# Editing a minibinder against a DUF6930 protein

A phenylalanine on one of the target's strands meets four binder side chains at once, in a site that extends over neighbouring strands, helices and loops. The target is a DUF6930 domain-containing protein from Thermoanaerobacterium, possibly just one domain of it, and its partner is an 88-residue minibinder. All structures and binding effects here come from computation, not measurement.

Target sequence: MLIERINRQEANKSKIEIDIAYLTGAIRDKKYDVPVMERLCILAENPSGLIIDQDFIFPDDDEMEIIFSMTIDYILNYGKPDTIIVRDDYVLNLLNDLCKRTGIKLKIRGKLKAIDYFVESFLRYRF

Starting binder: MDKQELLKILQEQLKDDEILLLFIGQQKQGVPIAAVRLRPKGADKFQKAFFLFDEKEKKWKAYSVNSPEFKEYYKQMKGKKIDYDKLN

A model of the two together, with the target as the first chain:
């Protein structure tokens, strides 16, 4: 059912990057019980360099569900990308079956140009 | 616009919400983006909220990946190519 819905989506020519970044310098409005934030799942698009979606990952979250939901929401709203680019085997292994069953190419790159720029610029804006 | 001004505007816009986490990031093209975990006044649960900065109005506008506003923004920006090697 879900795979069929995805395969009914039109192909787009985009390459997307998906990664999990850890956070530093998050601003909190609360005094207590919220530590420095854990991680942010990010989906970005090439060649535009746009950050398309992001979601927080708390220690108790189902991070696999967050990564899958973000990927699927992109596809259902914008179509099947040509390629998904990930940083390491962790996210690659999570998306492998989905990409194999949908014909989306899955690649590893040590550098994720859009995501790395976004995260680096954010760290420089820590307050 | 510097990060303190961007943050100040977002905090003022969200002053009635309980904020768990707030991030602001920049893109090589496009406007600043904010990601927030917040709880509106009267709500039971924290929820996620995402914002694009509108540079003309100097305010943050909420969006979701499936909103018509974001789809139009994305369509307009999708065709542009960035030479990341030259910019950084």
């Amino acid at each position: 059912m879900l795979i069929e819905r995805i395969n009914r989506q039109e192909a787009n020519k985009s390459k997307i990057e998906i990664d999990i970044a850890y956070l530093t310098g998050a601003i909190r409005d609360k005094k207590y019980d919220v530590p420095v934030m854990e991680r942010l799942c990010i989906l970005a698009e090439n060649p535009s360099g746009l950050i398309i979606d992001q979601d927080f990952i708390f220690p108790d979250d189902d991070e696999m569900e967050i990564i899958f939901s973000m990927t699927i929401d992109y596809i259902l709203n914008y179509g099947k990308p040509d390629t998904i680019i990930v940083r390491d085997d962790y996210v690659l292994n999570l998306l492998n079956d989905l990409c194999k069953r949908t014909g989306i190419k899955l690649k590893i790159r040590g550098k994720l140009k859009a995501i790395d720029y976004f995260v680096e610029s954010f760290l420089r804006y820590r307050f | 616009m510097d990060k303190q001004e961007l943050l100040k505007i977002l905090q003022e816009q969200l002053k009635d919400d309980e904020i768990l986490l707030l991030f602001i990031g920049q893109q090589k093209q496009g406007v600043p983006i904010a990601a927030v975990r917040l709880r509106p006044k009267g709500a039971d649960k924290f929820q996620k909220a995402f914002f694009l900065f509108d540079e003309k109005e100097k305010k943050w506008k909420a969006y979701s990946v499936n909103s018509p506003e974001f789809k139009e923004y994305y369509k307009q920006m999708k065709g542009k190519k960035i030479d990341y090697d030259k910019l950084n």

Each round makes one edit to the template, meaning the best design so far.

## Round 1: I19F

Imagine a binder that differs from the template only by I19F: how would its affinity compare? It is predicted to be far lower. Ile19, on the binder's first strand, only grazes target Asp29, yet with phenylalanine there the binder cannot be placed reliably. That faint contact does not explain the drop.

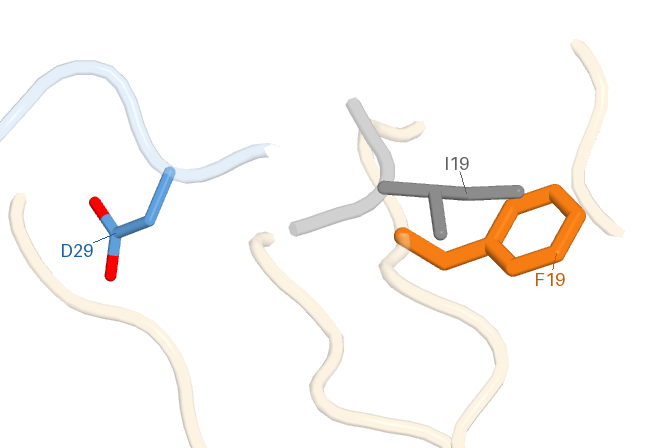
I19F near target Asp29, with the old side chain gray, the new one orange and target residues blue. These views use one predicted model apiece and draw its polar contacts as dashes; a bond that most other predictions lack is treated as absent in the text.

## Round 2: L22V

Would L22V make a stronger or a weaker candidate? Neither, the prediction suggests, so the template stays. On the first strand, binder Leu22 rests against target Ile27 and shares a backbone hydrogen bond with it. The shorter valine instead bonds backbone to backbone with target Tyr125 and touches Phe127, apparently an even trade.

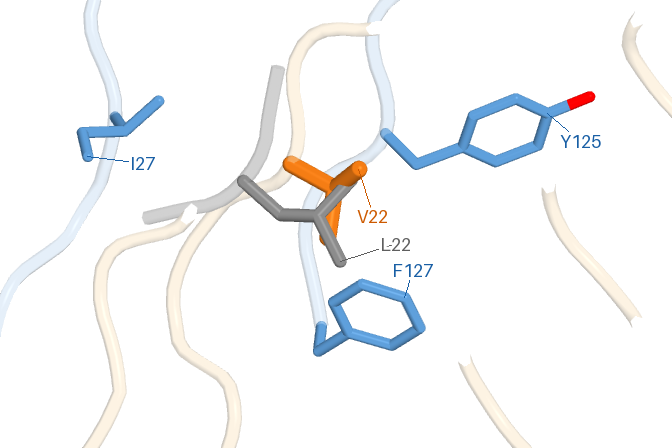
L22V with target Ile27, Tyr125 and Phe127.

## Round 3: Y74F

In the model, does Y74F tighten or loosen the complex? It loosens it. From the binder's second helix, either ring lies against target Glu45, Leu50, Ile52 and Tyr78. Only tyrosine hydrogen-bonds to the target's own Tyr74, so the missing hydroxyl probably accounts for the loss.

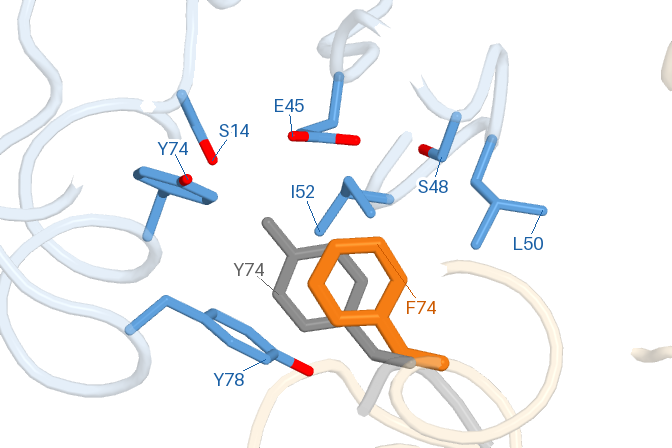
Y74F among target Glu45, Leu50, Ile52, Tyr74 and Tyr78.

## Round 4: K81W

Relative to the template, is K81W a tighter or a looser binder? Far looser, as computed. Lys81 sits in a binder loop with no lasting target contact, and the tryptophan variant finds no dependable binding position. The contacts leave the cause open.

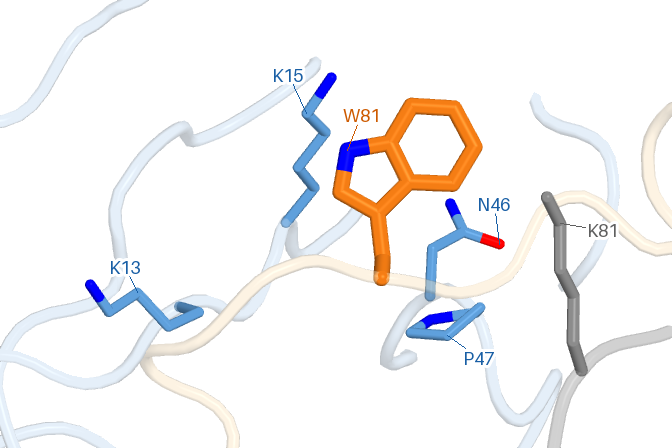
K81W laid onto the earlier design's pose, near target Lys13, Lys15, Asn46 and Pro47.

## Round 5: K28P

True or false: K28P would boost affinity? True, predicted affinity rises, and the edit joins the template. Binder Lys28, in a loop, touches target Tyr117; proline keeps that contact and adds Gly49. Proline restricts the backbone and may hold this loop in a suitable shape. Elsewhere, hydrogen bonds form to target Ser14, Glu45 and Asn46, while the one to Ile27 disappears.

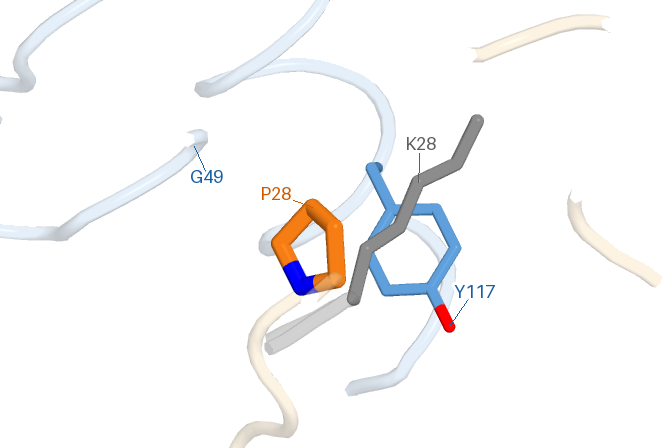
K28P with target Gly49 and Tyr117.

## Round 6: K3E

Might K3E be expected to bind more poorly? No, predicted binding is similar, and lysine stays. Lys3, in the binder's first helix, touches target Leu123 and hydrogen-bonds to the backbone of Ser121. Glutamate keeps only the Leu123 contact, suggesting that neither the bond nor the positive charge matters much here.

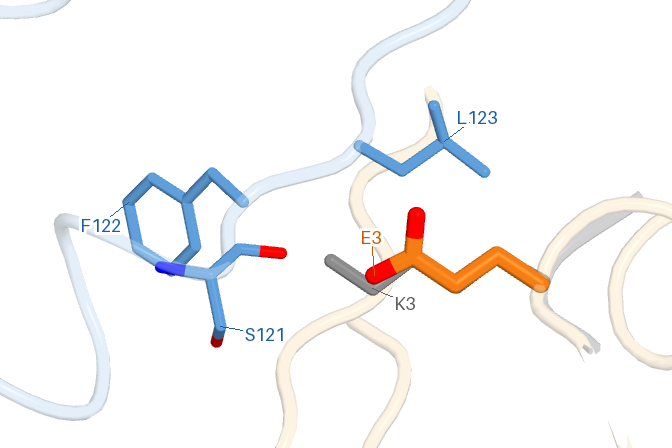
K3E with target Ser121, Phe122 and Leu123.

## Round 7: K48Y

Suppose the only difference is K48Y: what happens to affinity? It falls sharply in the prediction. Lys48, on the binder's third strand, forms a salt bridge with target Asp55, whereas the tyrosine variant has no trustworthy placement. A bulky, neutral ring probably cannot replace that charge pairing.

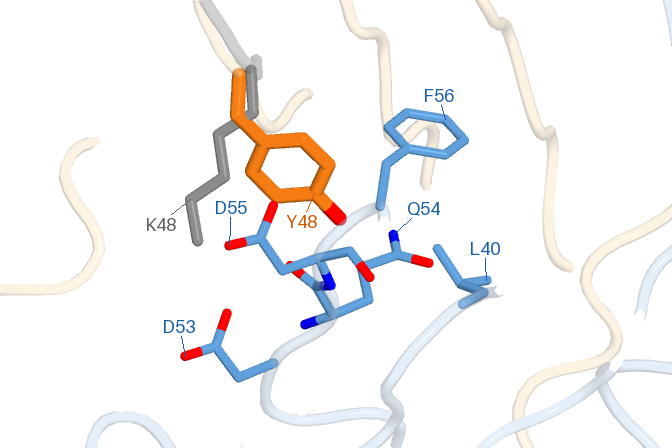
K48Y laid onto the earlier design's pose, near target Asp53, Gln54 and Asp55.

## Round 8: P28E

Is P28E a stronger or a weaker candidate? Much weaker, according to the model. Glutamate in this binder loop still touches target Tyr117 but loses Gly49, and hydrogen bonds to target Glu45, Asn46 and Ser48 vanish elsewhere. Proline outranks both lysine and glutamate, which suggests that a compact, rigid residue suits this spot better than a flexible, charged one.

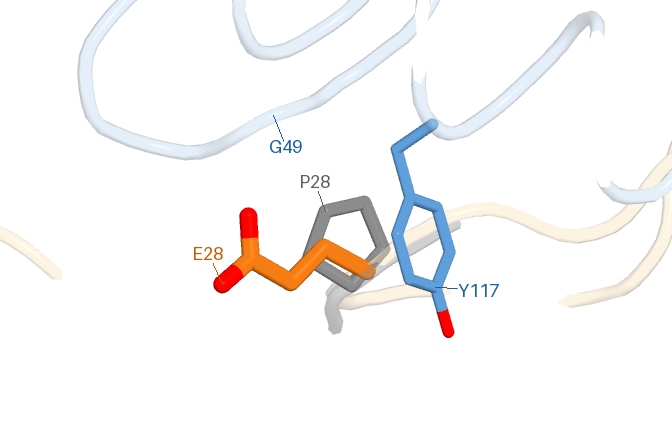
P28E with target Gly49 and Tyr117.

## Round 9: L21A

Does L21A tighten or loosen the modelled complex? It tightens it, and the edit is carried forward. On the first strand, binder Leu21 contacts target Ile27, Glu38, Phe56 and Phe58; alanine keeps just the phenylalanines. Meanwhile, binder Arg37 gains a salt bridge to target Asp61, and binder Lys80 a backbone hydrogen bond to target Ser48. Less bulk may let the binder settle more favorably.

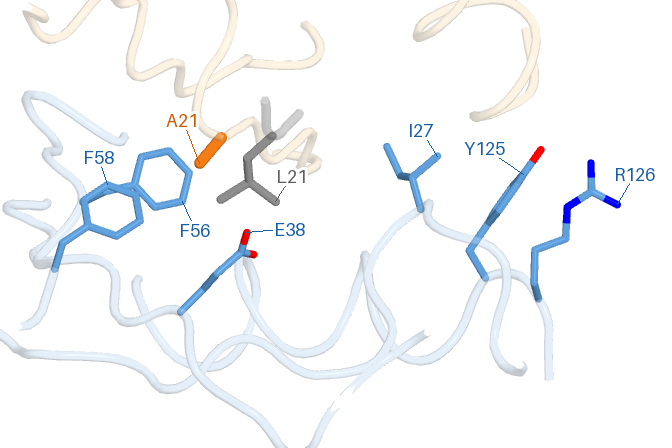
L21A with target Ile27, Glu38, Phe56 and Phe58.

## Round 10: V36E

Does V36E bind more tightly or more loosely than the template? More loosely, by prediction. Both residues, on the binder's second strand, merely brush target Phe56, but binder Phe23 loses touch with target Leu40 and Phe118. The effect may be indirect, since glutamate favors strands less than valine does.

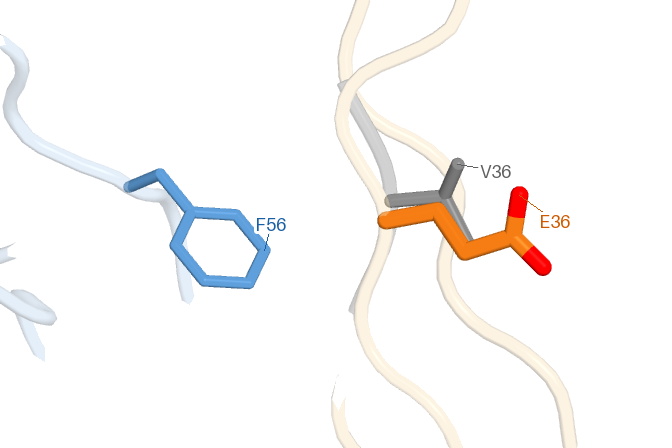
V36E beside target Phe56.

## Round 11: K80T

Is it true that K80T would raise affinity? No, computed affinity stays level, and the template is unchanged. Binder Lys80's backbone bond to target Ser48 gives way to threonine's glancing contact with Pro47 and Ser48, so this loop interaction seems dispensable.

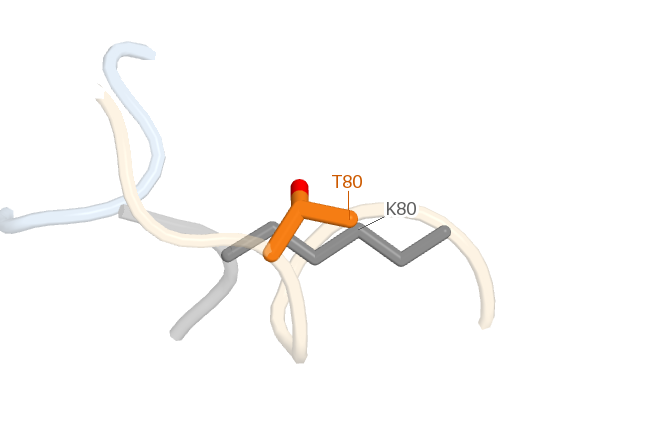
K80T, with no target residue close enough to draw.

## Round 12: F70Y

Should we expect poorer binding from F70Y? No, the model rates it about the same, and phenylalanine stays. In the binder's second helix, both rings contact target Ile52. Tyrosine adds a hydrogen bond to the backbone of target Ile51, which may only repay the cost of taking its hydroxyl out of water.

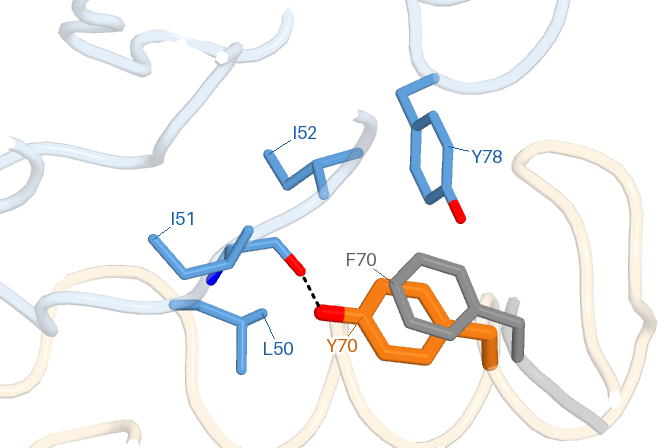
F70Y with target Leu50, Ile51, Ile52 and Tyr78.

## Round 13: L87M

Picture the template with L87M alone: how does affinity compare? It is predicted to be roughly unchanged, so leucine remains. Leu87, in a loop near the binder's end, leans on target Tyr117, while methionine finds no consistent partner. That contact appears to contribute little.

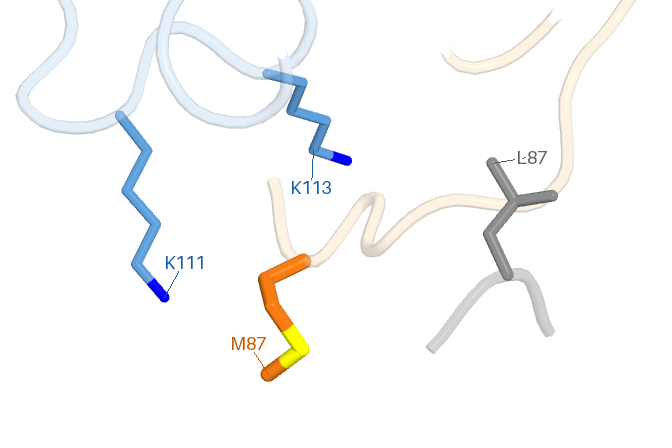
L87M, with the old binder laid onto the new pose, near target Lys111 and Lys113.

## Round 14: A35W

Would A35W strengthen or weaken the candidate? It weakens predicted binding. Ala35, on the binder's second strand, faces target Leu40, Gln54 and Phe56. Tryptophan keeps these and reaches Phe118, but binder Ala21 loses target Phe58 and binder Phe23 loses target Leu40. The large ring probably crowds its neighbours.

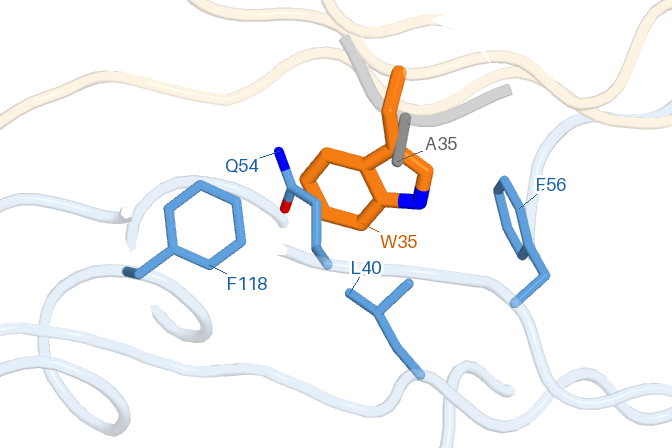
A35W with target Leu40, Gln54, Phe56 and Phe118.

## Round 15: F50K

Does F50K make the computed complex tighter or looser? Neither, so the template stands. On the third strand, binder Phe50 touches target Ile52, whereas lysine forms a salt bridge with target Asp53. Hydrogen bonds lost elsewhere, including those to target Glu45 and Ser48, may cancel the gain.

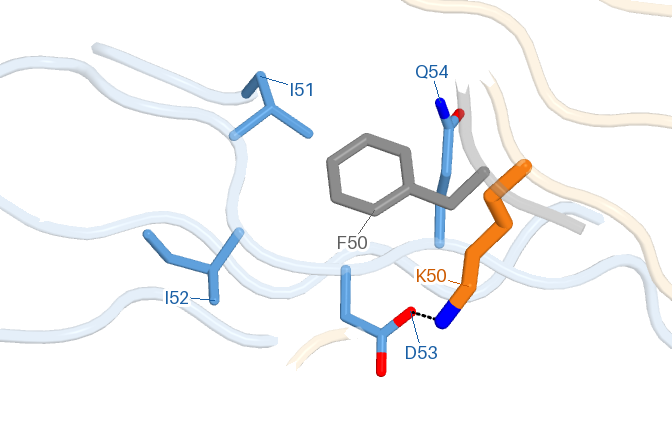
F50K with target Ile52, Asp53 and Gln54.

## Round 16: F23L

Compared with the template, is F23L tighter or looser? Tighter in the model, and it becomes the new template. On the first strand, binder Phe23 contacts target Leu23, Leu40, Phe56, Phe118 and Phe122; leucine keeps only Phe56 and Phe122. However, binder Met1 and Lys3 gain backbone hydrogen bonds to target Phe127 and Tyr125, respectively. A smaller hydrophobic side chain may help the target's tail settle against the binder.

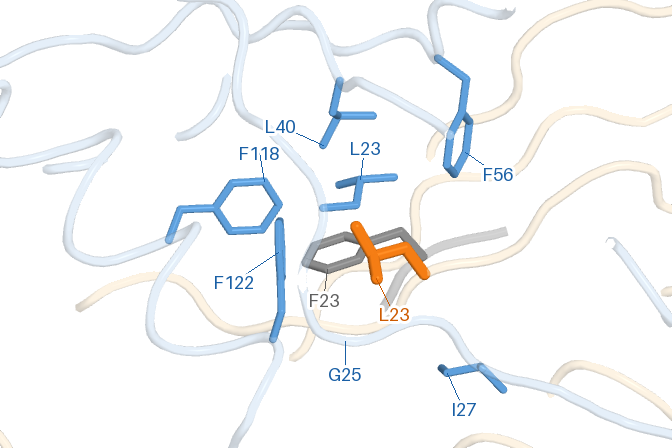
F23L among target Leu23, Leu40, Phe56, Phe118 and Phe122.

## Round 17: F50S

True or false: F50S would increase affinity? True, computed affinity goes up, and the edit is kept. In this template, binder Phe50 lies against target Gln54, and serine turns that contact into a hydrogen bond. Binder Leu20 also gains a backbone bond to target Asp29. Since lysine is tolerated on the earlier template, the ring seems unnecessary, and a small hydroxyl may suit this polar stretch better.

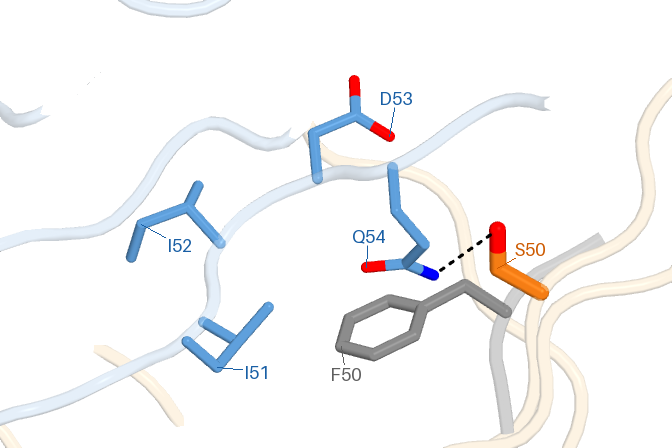
F50S with target Ile52, Asp53 and Gln54.

## The resulting design

The best design overall carries L21A, F23L, K28P and F50S. Its predicted binding is far better than the start's, and its interface is modelled with confidence.

Final binder: MDKQELLKILQEQLKDDEILALLIGQQPQGVPIAAVRLRPKGADKFQKASFLFDEKEKKWKAYSVNSPEFKEYYKQMKGKKIDYDKLN

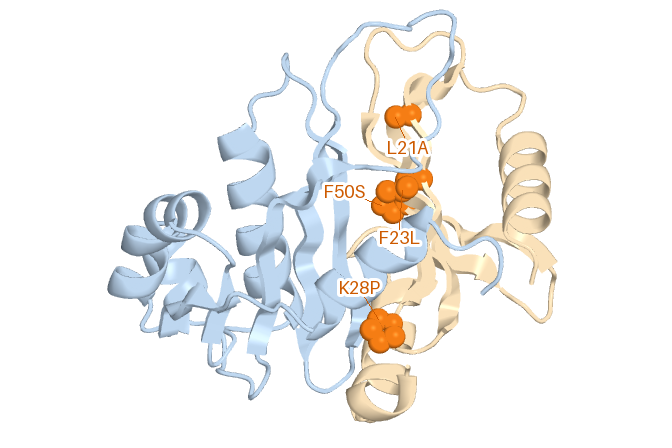
The final complex, with the target pale blue, the binder pale orange and side chains that differ from the start as orange spheres.

## What this target wants

The predictions favor modest hydrophobic side chains around target Phe56, supplied by binder Ala21, Leu23 and Ala35, and a proline at binder position 28 against target Gly49 and Tyr117. The target's acidic stretch is met by positive charge: in the final model, binder Arg37 pairs with target Asp55 and Asp61, and binder Lys48 with target Asp53. Nearby, the binder's small, polar Ser50 bonds to target Gln54. From the second helix, binder Phe70 and Tyr74 cover target Ile52 and Tyr78, and position 74 does better with its hydroxyl.

The predictions argue against large rings at binder positions 19, 23, 35, 48 and 81, and against glutamate at 28 or 36. Around target Phe56 especially, they favor side chains that leave room for the rest of the interface, even when a larger one would touch more of the target.